Designing a minibinder against UreF

The target is urease accessory protein UreF from Haemophilus influenzae.

Target sequence: MAQTLNRSLTDLGALLHLVDPTLPIGGFNHSNGLETFVQQRVVESKATLEEYVQTQLLQNWIYNDGAYLSLAFDAMNEGNFDRLCELDWQLSATKVARESREGSFKLGVRLLKIFIRYETHALLTAYQKAIAEKRVQGYFPIVFAMVAQAMGLTKADTLYAFYYNAAVGVITNGVKLIPLSQMDGQDILFDLRGSLVQAVELSFDPDEEWLGAATLANDIRAMQHEVLYTRLYMS

Starting binder: MSEEKAEAAKRLAEELEEGEIDPEEVVERAEAFGDDPEAAMFALILLRRTKVLSEEELTEVRRAIARGR

Co-folded model of the target and the binder:
């Protein structure tokens, strides 16, 4: 009984630490999506900001960052380092805009630097070395999954925390841009709890064939559009 | 996001909301957004707002956008 409670509380502590807003990993500036929708008056209220976050959760993040987090968590459970590298490369291909790529792997690299100080795990060490050798970029969803798994967190809690953290970021930006009150932002976050659970459920076992095909098709189209601009090979 | 695709997304959602087209035609026309991820998200937001499509039907729209790229 007492040992079970201690493990449960230290797991909660690890989860809270992993998403702590005071972590020195820097801010992610997603200036191009939400700002445009505010300018277009499509996102202009508490209700429409909530709708925007729900759409991002259920029609974007679960098929992109969330799916890769989920697969990376499985790869950690299996001890499959080559798979982790492969997932990093696939994620690199899905992030067409250079700013999105750099924002994500800067956060990932910094997150790994913090937690590798506390968690001895062979795959974390190997991944840090692979980043230094430029074999992988260290994207945030991948590193987030690796650190969470290494600390003994469950995949479900890890996905929830990831989506919660992403939602907080978008809501905070929306509160500033629209603008809304800080209390409006809290209302949205409270009301999103069901959507967050749904996002976890939908991304728990991603369909790799569909995800890879959709990712590849998007990249092929972006490559064709950007061949004139060489954006596919920008890092 | 191109102005042209932003207007196309608005028209698509309006036609769906007014009952001028059905979800199958939305799926077909959604392929046109495949080369503009921002316009694709814009369309998905507006289509969700209509309250006409289920979440599963919105996912079919997203899959069509992915295949049309």
């Amino acid at each position: 009984m007492a040992q079970t409670l201690n493990r449960s509380l230290t797991d909660l502590g690890a989860l809270l630490h992993l998403v702590d807003p005071t972590l020195p990993i820097g801010g992610f500036n997603h200036s191009n999506g939400l700002e445009t929708f505010v300018q277009q008056r499509v996102v202009e209220s508490k209700a429409t900001l909530e709708e925007y976050v729900q759409t991002q959760l259920l029609q974007n993040w679960i098929y992109n960052d969330g799916a890769y987090l989920s697969l990376a968590f499985d790869a950690m459970n299996e001890g499959n380092f080559d798979r982790l590298c492969e997932l990093d490369w696939q994620l690199s291909a899905t992030k067409v805009a250079r700013e999105s790529r750099e924002g994500s792997f800067k956060l990932g690299v910094r997150l790994l630097k913090i937690f590798i100080r506390y968690e001895t795990h062979a795959l974390l060490t190997a991944y840090q070395k692979a980043i230094a050798e430029k074999r992988v970029q260290g994207y945030f969803p991948i590193v987030f999954a690796m650190v969470a798994q290494a600390m003994g967190l469950t995949k479900a809690d890890t996905l929830y925390a990831f989506y919660y953290n992403a939602a907080v970021g978008v809501i905070t930006n929306g509160v500033k841009l629209i603008p809304l009150s800080q209390m409006d932002g809290q209302d949205i976050l409270f009301d999103l709890r069901g959507s967050l659970v749904q996002a976890v459920e939908l991304s728990f076992d991603p369909d790799e064939e569909w995800l890879g095909a959709a990712t590849l098709a998007n990249d092929i189209r972006a490559m064709q559009h950007e061949v004139l601009y060489t954006r596919l090979y920008m890092s | 996001m191109s102005e042209e695709k932003a207007e196309a997304a608005k028209r698509l959602a309006e036609e769906l909301e007014e009952g001028e087209i059905d979800p199958e035609e939305v799926v077909e026309r959604a392929e046109a957004f495949g080369d503009d991820p921002e316009a694709a998200m814009f369309a998905l937001i507006l289509l969700r707002r209509t309250k006409v499509l289920s979440e599963e039907e919105l996912t079919e729209v997203r899959r069509a956008i992915a295949r049309g790229r």

All structures here are computed, and each effect comes from comparing predictions rather than from measurement.

What does Arg49→His/Arg63→Lys do to the starting binder? Arg49 forms a salt bridge with target Glu51 and hydrogen-bonds to the backbone of target Val42, while Arg63 rests against target Trp210. This variant is expected to reduce affinity and is dropped. Lys63 still meets Trp210 and His49 keeps the backbone bond, but its salt bridge becomes a hydrogen bond, possibly a weaker hold.

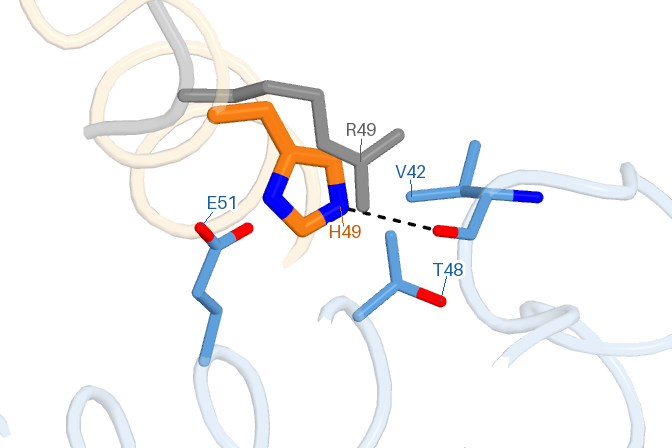
Arg49→His near target Val42, Thr48 and Glu51, with the old side chain gray, the new one orange and target residues blue. Dashes in these pictures mark polar contacts in a single prediction; some don't hold up in repeat predictions, and the text doesn't count them.

How does Ile45→His/Arg63→Lys fare? Ile45, on the binder's third helix, touches target Phe37, Tyr52 and Thr55. The pair is expected to enhance affinity and becomes the running best. His45 keeps Phe37 and Tyr52, reaches target Val42, Val43 and Glu51, and hydrogen-bonds to the Val42 backbone. A ring that both packs and bonds may suit this partly polar pocket, though neither replacement is tested alone.

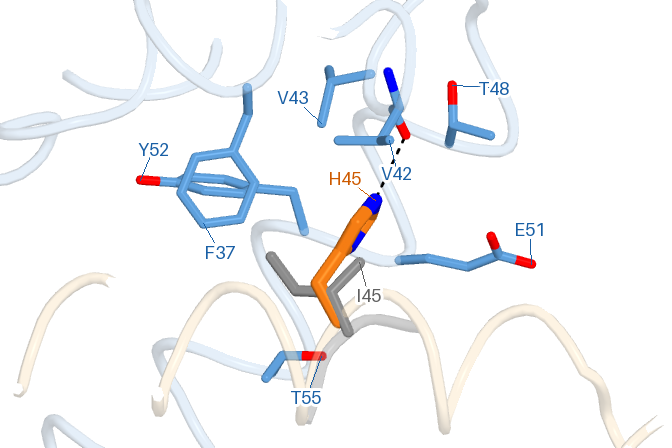
Ile45→His among target Phe37, Val42, Val43 and Tyr52.

What about Arg49→His alone, now that Arg49 touches target Thr48 and bonds to the target's Val42 backbone? Enhanced affinity is expected, and the replacement is carried forward. His49 lies against target Glu51 and hydrogen-bonds to it. Beside His45, the arginine already lacks its salt bridge, so there is probably less to lose than before.

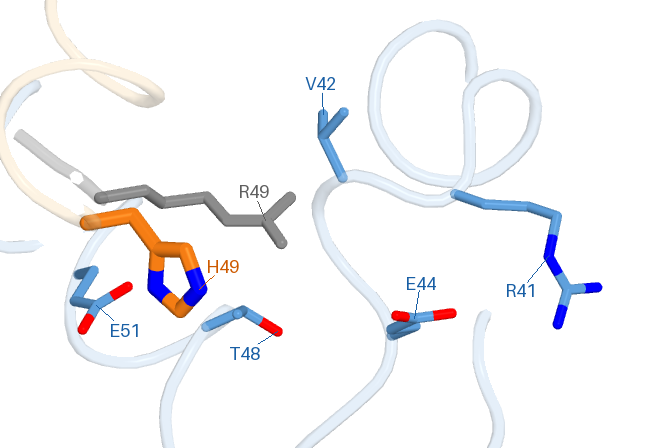
Arg49→His beside target Val42, Thr48 and Glu51.

What follows from Met41→Val/Phe42→Leu/Ala66→Ser? Met41 lies across target Thr55, Gln56 and Asn60, Phe42 covers target Phe37, Gln40 and Val42, and Ala66 meets target Trp210. The variant is expected to reduce affinity. Val41 shifts to target Phe37 and Leu216, and Leu42 loses Gln40. The shorter reach may outweigh a new hydrogen bond from Ser66 to the target's Ala214 backbone.

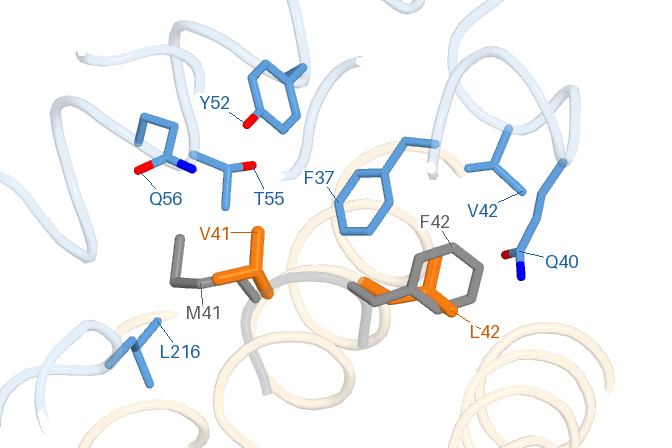
Met41→Val/Phe42→Leu with target Phe37, Gln40, Thr55 and Leu216.

And Lys10→Ser/Met41→Phe/Lys63→Arg? Lys10, on the first helix, hydrogen-bonds to target Gln40, Met41 extends to target Asn60, and Lys63 touches target Trp210. A large reduction in affinity is expected. Ser10 makes no lasting contact, Phe41 gives up Asn60 for target Phe37 and Tyr52, and binder His45 loses Phe37. The missing bond or crowding by the rigid ring could be responsible.

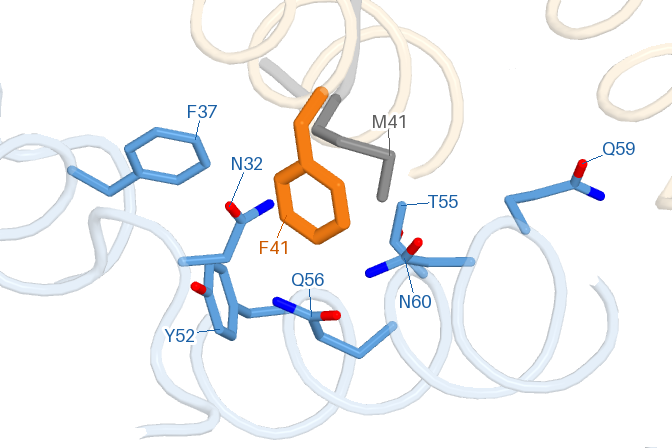
Met41→Phe with target Phe37, Tyr52, Gln56 and Asn60.

Does Met41→Leu/Val52→Ile matter? Met41 touches target Thr55, Gln56 and Asn60, whereas Val52 sits in a binder loop without a regular partner. Affinity is expected to stay about the same, and the running best stands. Leu41 exchanges Asn60 for target Phe37 while keeping the other two, and Ile52 stays unengaged, suggesting that leucine fills the space adequately.

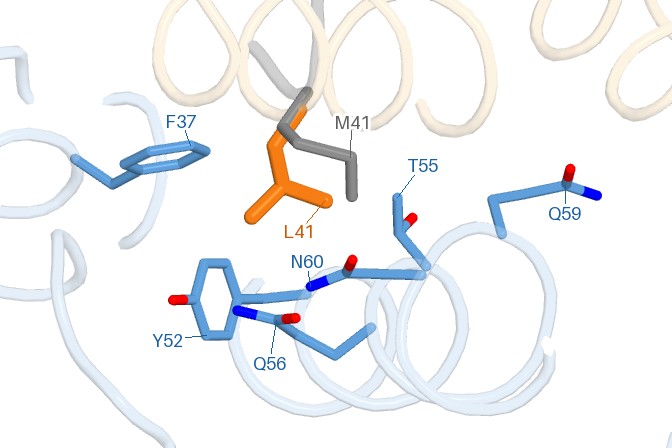
Met41→Leu with target Phe37, Thr55, Gln56 and Asn60.

What happens with Phe42→Leu/His45→Asn/Arg69→Lys? Phe42 touches target Gln40, His45 bonds to the target's Val42 backbone, and the terminal Arg69 pairs with target Asp219. Together the replacements are expected to reduce affinity. Leu42 again loses Gln40, Asn45 fills less of the pocket and bonds to the target's Tyr52 backbone instead, and Lys69 trades the salt bridge for contact with target Ala213 and Leu216. Any of these losses might contribute.

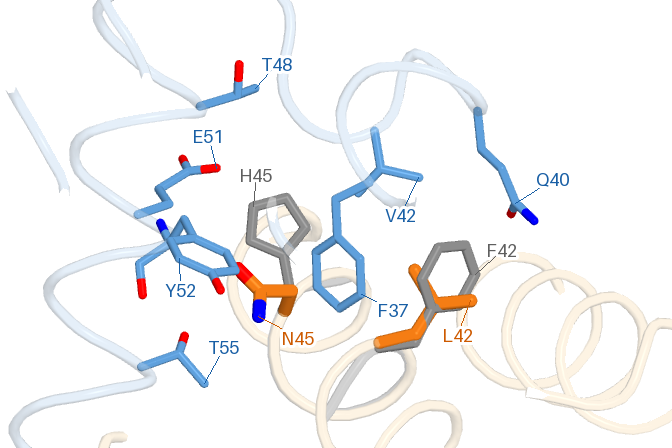
Phe42→Leu/His45→Asn with target Phe37, Gln40, Val42 and Tyr52.

Where does Pro23→Leu/Val27→Lys/Phe42→Met lead? Pro23 and Val27, on the second helix, have no consistent target contact, while Phe42 covers target Phe37, Gln40 and Val42. Expected to enhance affinity, this variant becomes the running best. Met42 keeps those partners, binder Glu3 gains a hydrogen bond to Gln40, and binder Lys10 adds one to its backbone. Flexible methionine may let the first helix settle closer, although Leu23 and Lys27, still off the interface, could act indirectly.

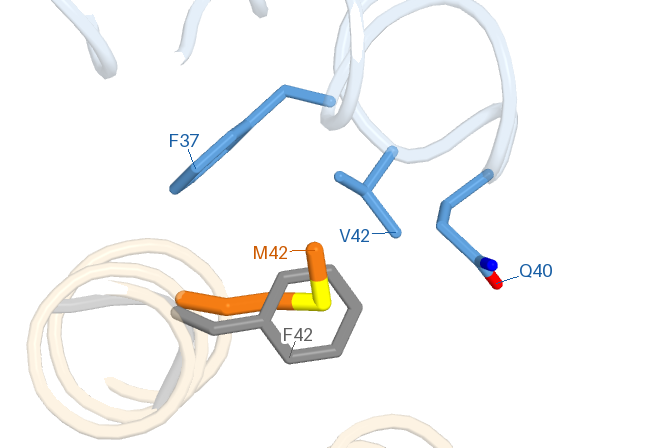
Phe42→Met against target Phe37, Gln40 and Val42.

How about Met42→Phe/His45→Phe/Ala66→Arg? Met42 touches target Gln40, His45 bonds to target Val42, and Ala66 meets target Trp210. Little change in affinity is expected, so nothing is kept. Both phenylalanines preserve the packing partners, but the Val42 bond and the recently gained Gln40 bonds disappear. Arg66 bonds to the backbone of target Trp210 and Leu211, perhaps compensating.

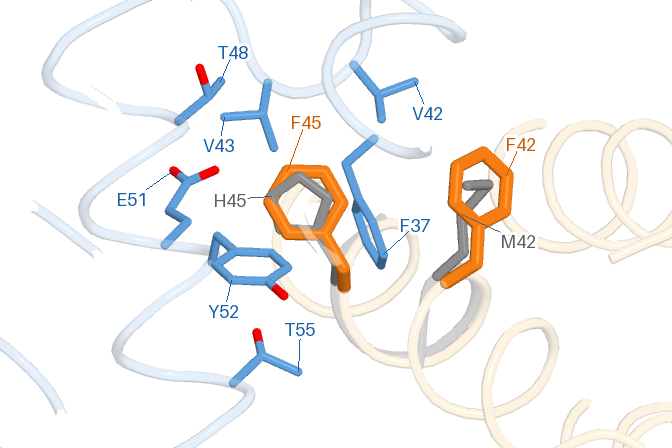
Met42→Phe/His45→Phe with target Phe37, Val42 and Tyr52.

What comes of Leu46→Trp/Ala66→Ser/Arg69→Tyr? The outgoing residues touch target Val42, Trp210 and Leu216, respectively. The expected result is reduced affinity. Trp46 finds no additional partner, Ser66 lets go of Trp210, and Tyr69 lies against target Leu216 and Asp219. The first helix also loses its bonds to target Gln40, which may explain the decline.

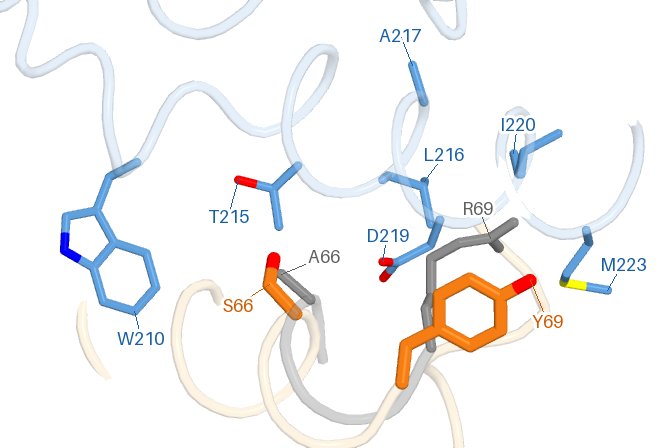
Ala66→Ser/Arg69→Tyr near target Trp210, Leu216 and Asp219.

How does the binder respond to Met41→Thr/Leu44→Tyr/Arg48→Ser? Met41 rests on target Thr55, Leu44 only grazes target Thr55 and Gln59, and Arg48 bonds to Thr55 while lying along target Glu51 and Gln54. This is expected to reduce affinity greatly. The binder can no longer be placed reliably, so no new contacts can be read. Shortening two long side chains and adding bulk between them plausibly disrupts the third helix's fit.

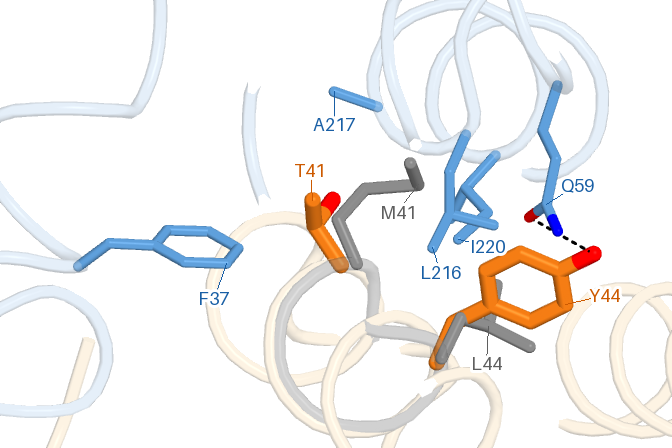
Met41→Thr/Leu44→Tyr, with the old binder overlaid on the new pose, near target Phe37, Gln59 and Leu216.

What is the effect of His45→Tyr/Leu46→Phe/Thr59→Tyr? His45 and Leu46 both contact target Val42, and Thr59, on the fourth helix, hydrogen-bonds to target Gln59. The combination is expected to reduce affinity. Tyr45 bonds to target Glu51 and the Thr48 backbone instead of Val42, Phe46 stays on Val42, and Tyr59 moves to target Tyr63 and Trp210. The larger rings apparently fail to repay the lost bonds, including those to target Gln40.

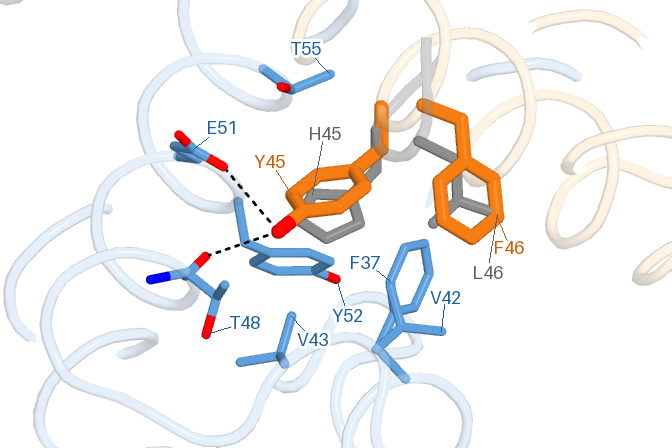
His45→Tyr/Leu46→Phe with target Val42, Thr48 and Glu51.

And His45→Phe/His49→Arg, where the histidines bond to the target's Val42 backbone and Glu51, respectively? Reduced affinity is expected. Phe45 fills the pocket but cannot hydrogen-bond through its ring, while Arg49 forms a salt bridge with Glu51. That bridge seemingly cannot offset looser contact around target Gln40 and Val42.

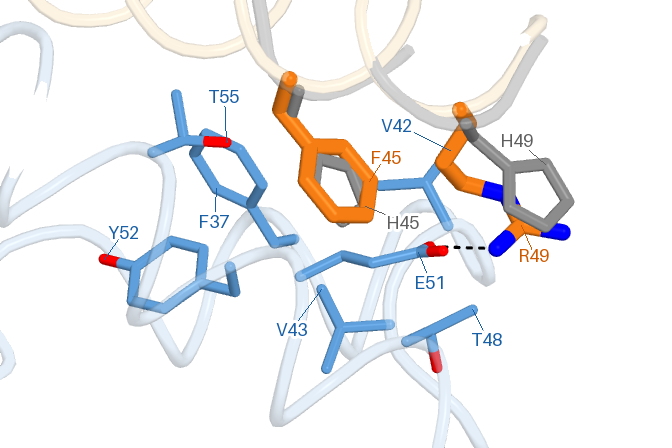
His45→Phe/His49→Arg with target Val42, Thr48, Glu51 and Tyr52.

What does Met1→Thr do at the binder's tip, where Met1 just brushes target Thr36? It is expected to reduce affinity slightly. Thr1 has no stable contact, and binder Glu3 and Lys10 lose their bonds to the side chain of target Gln40, perhaps through a small shift of the first helix.

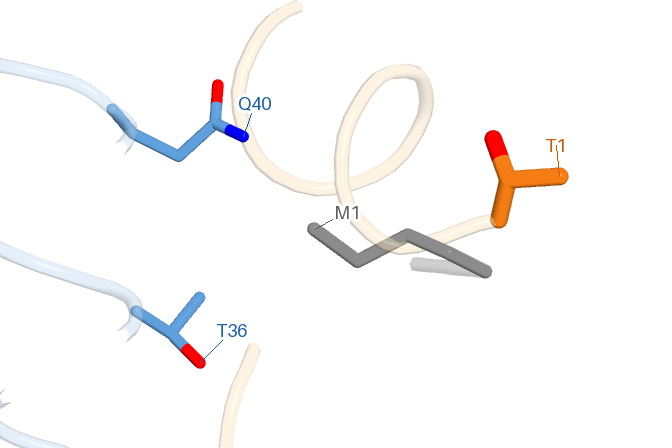
Met1→Thr near target Thr36 and Gln40.

The best design overall carries Pro23→Leu/Val27→Lys/Phe42→Met/Ile45→His/Arg49→His/Arg63→Lys. Its interface is confidently predicted, and its expected affinity is far above that of the start.

Final sequence: MSEEKAEAAKRLAEELEEGEIDLEEVKERAEAFGDDPEAAMMALHLLRHTKVLSEEELTEVRKAIARGR

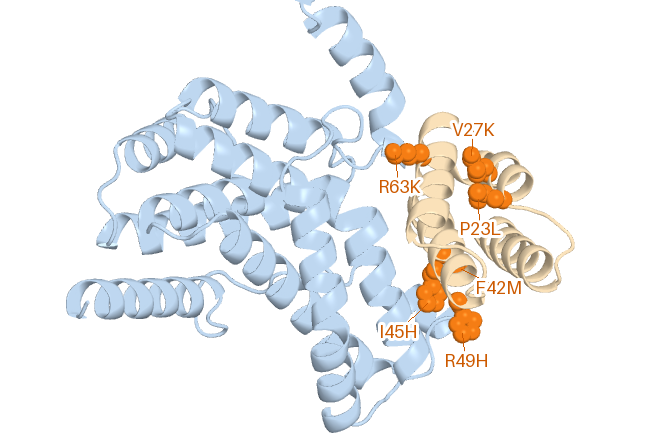
The final complex, with the target pale blue, the binder pale orange and side chains that differ from the start as orange spheres.

The predictions favor a binder whose third helix carries the interface: methionine or leucine at 41 against target Thr55 and Gln56, methionine at 42 over target Phe37, Gln40 and Val42, and histidine at 45 to fill the pocket and bond to its backbone. With His45 present, they prefer histidine at 49 facing target Glu51. They also favor keeping Arg48 on target Thr55 and Glu3 and Lys10 bonded to target Gln40, with the fourth helix along target Gln59 and Trp210. They disfavor variants with valine, threonine or phenylalanine at 41, leucine at 42, asparagine or tyrosine at 45, or aromatic bulk at 46, though each appears only alongside other replacements.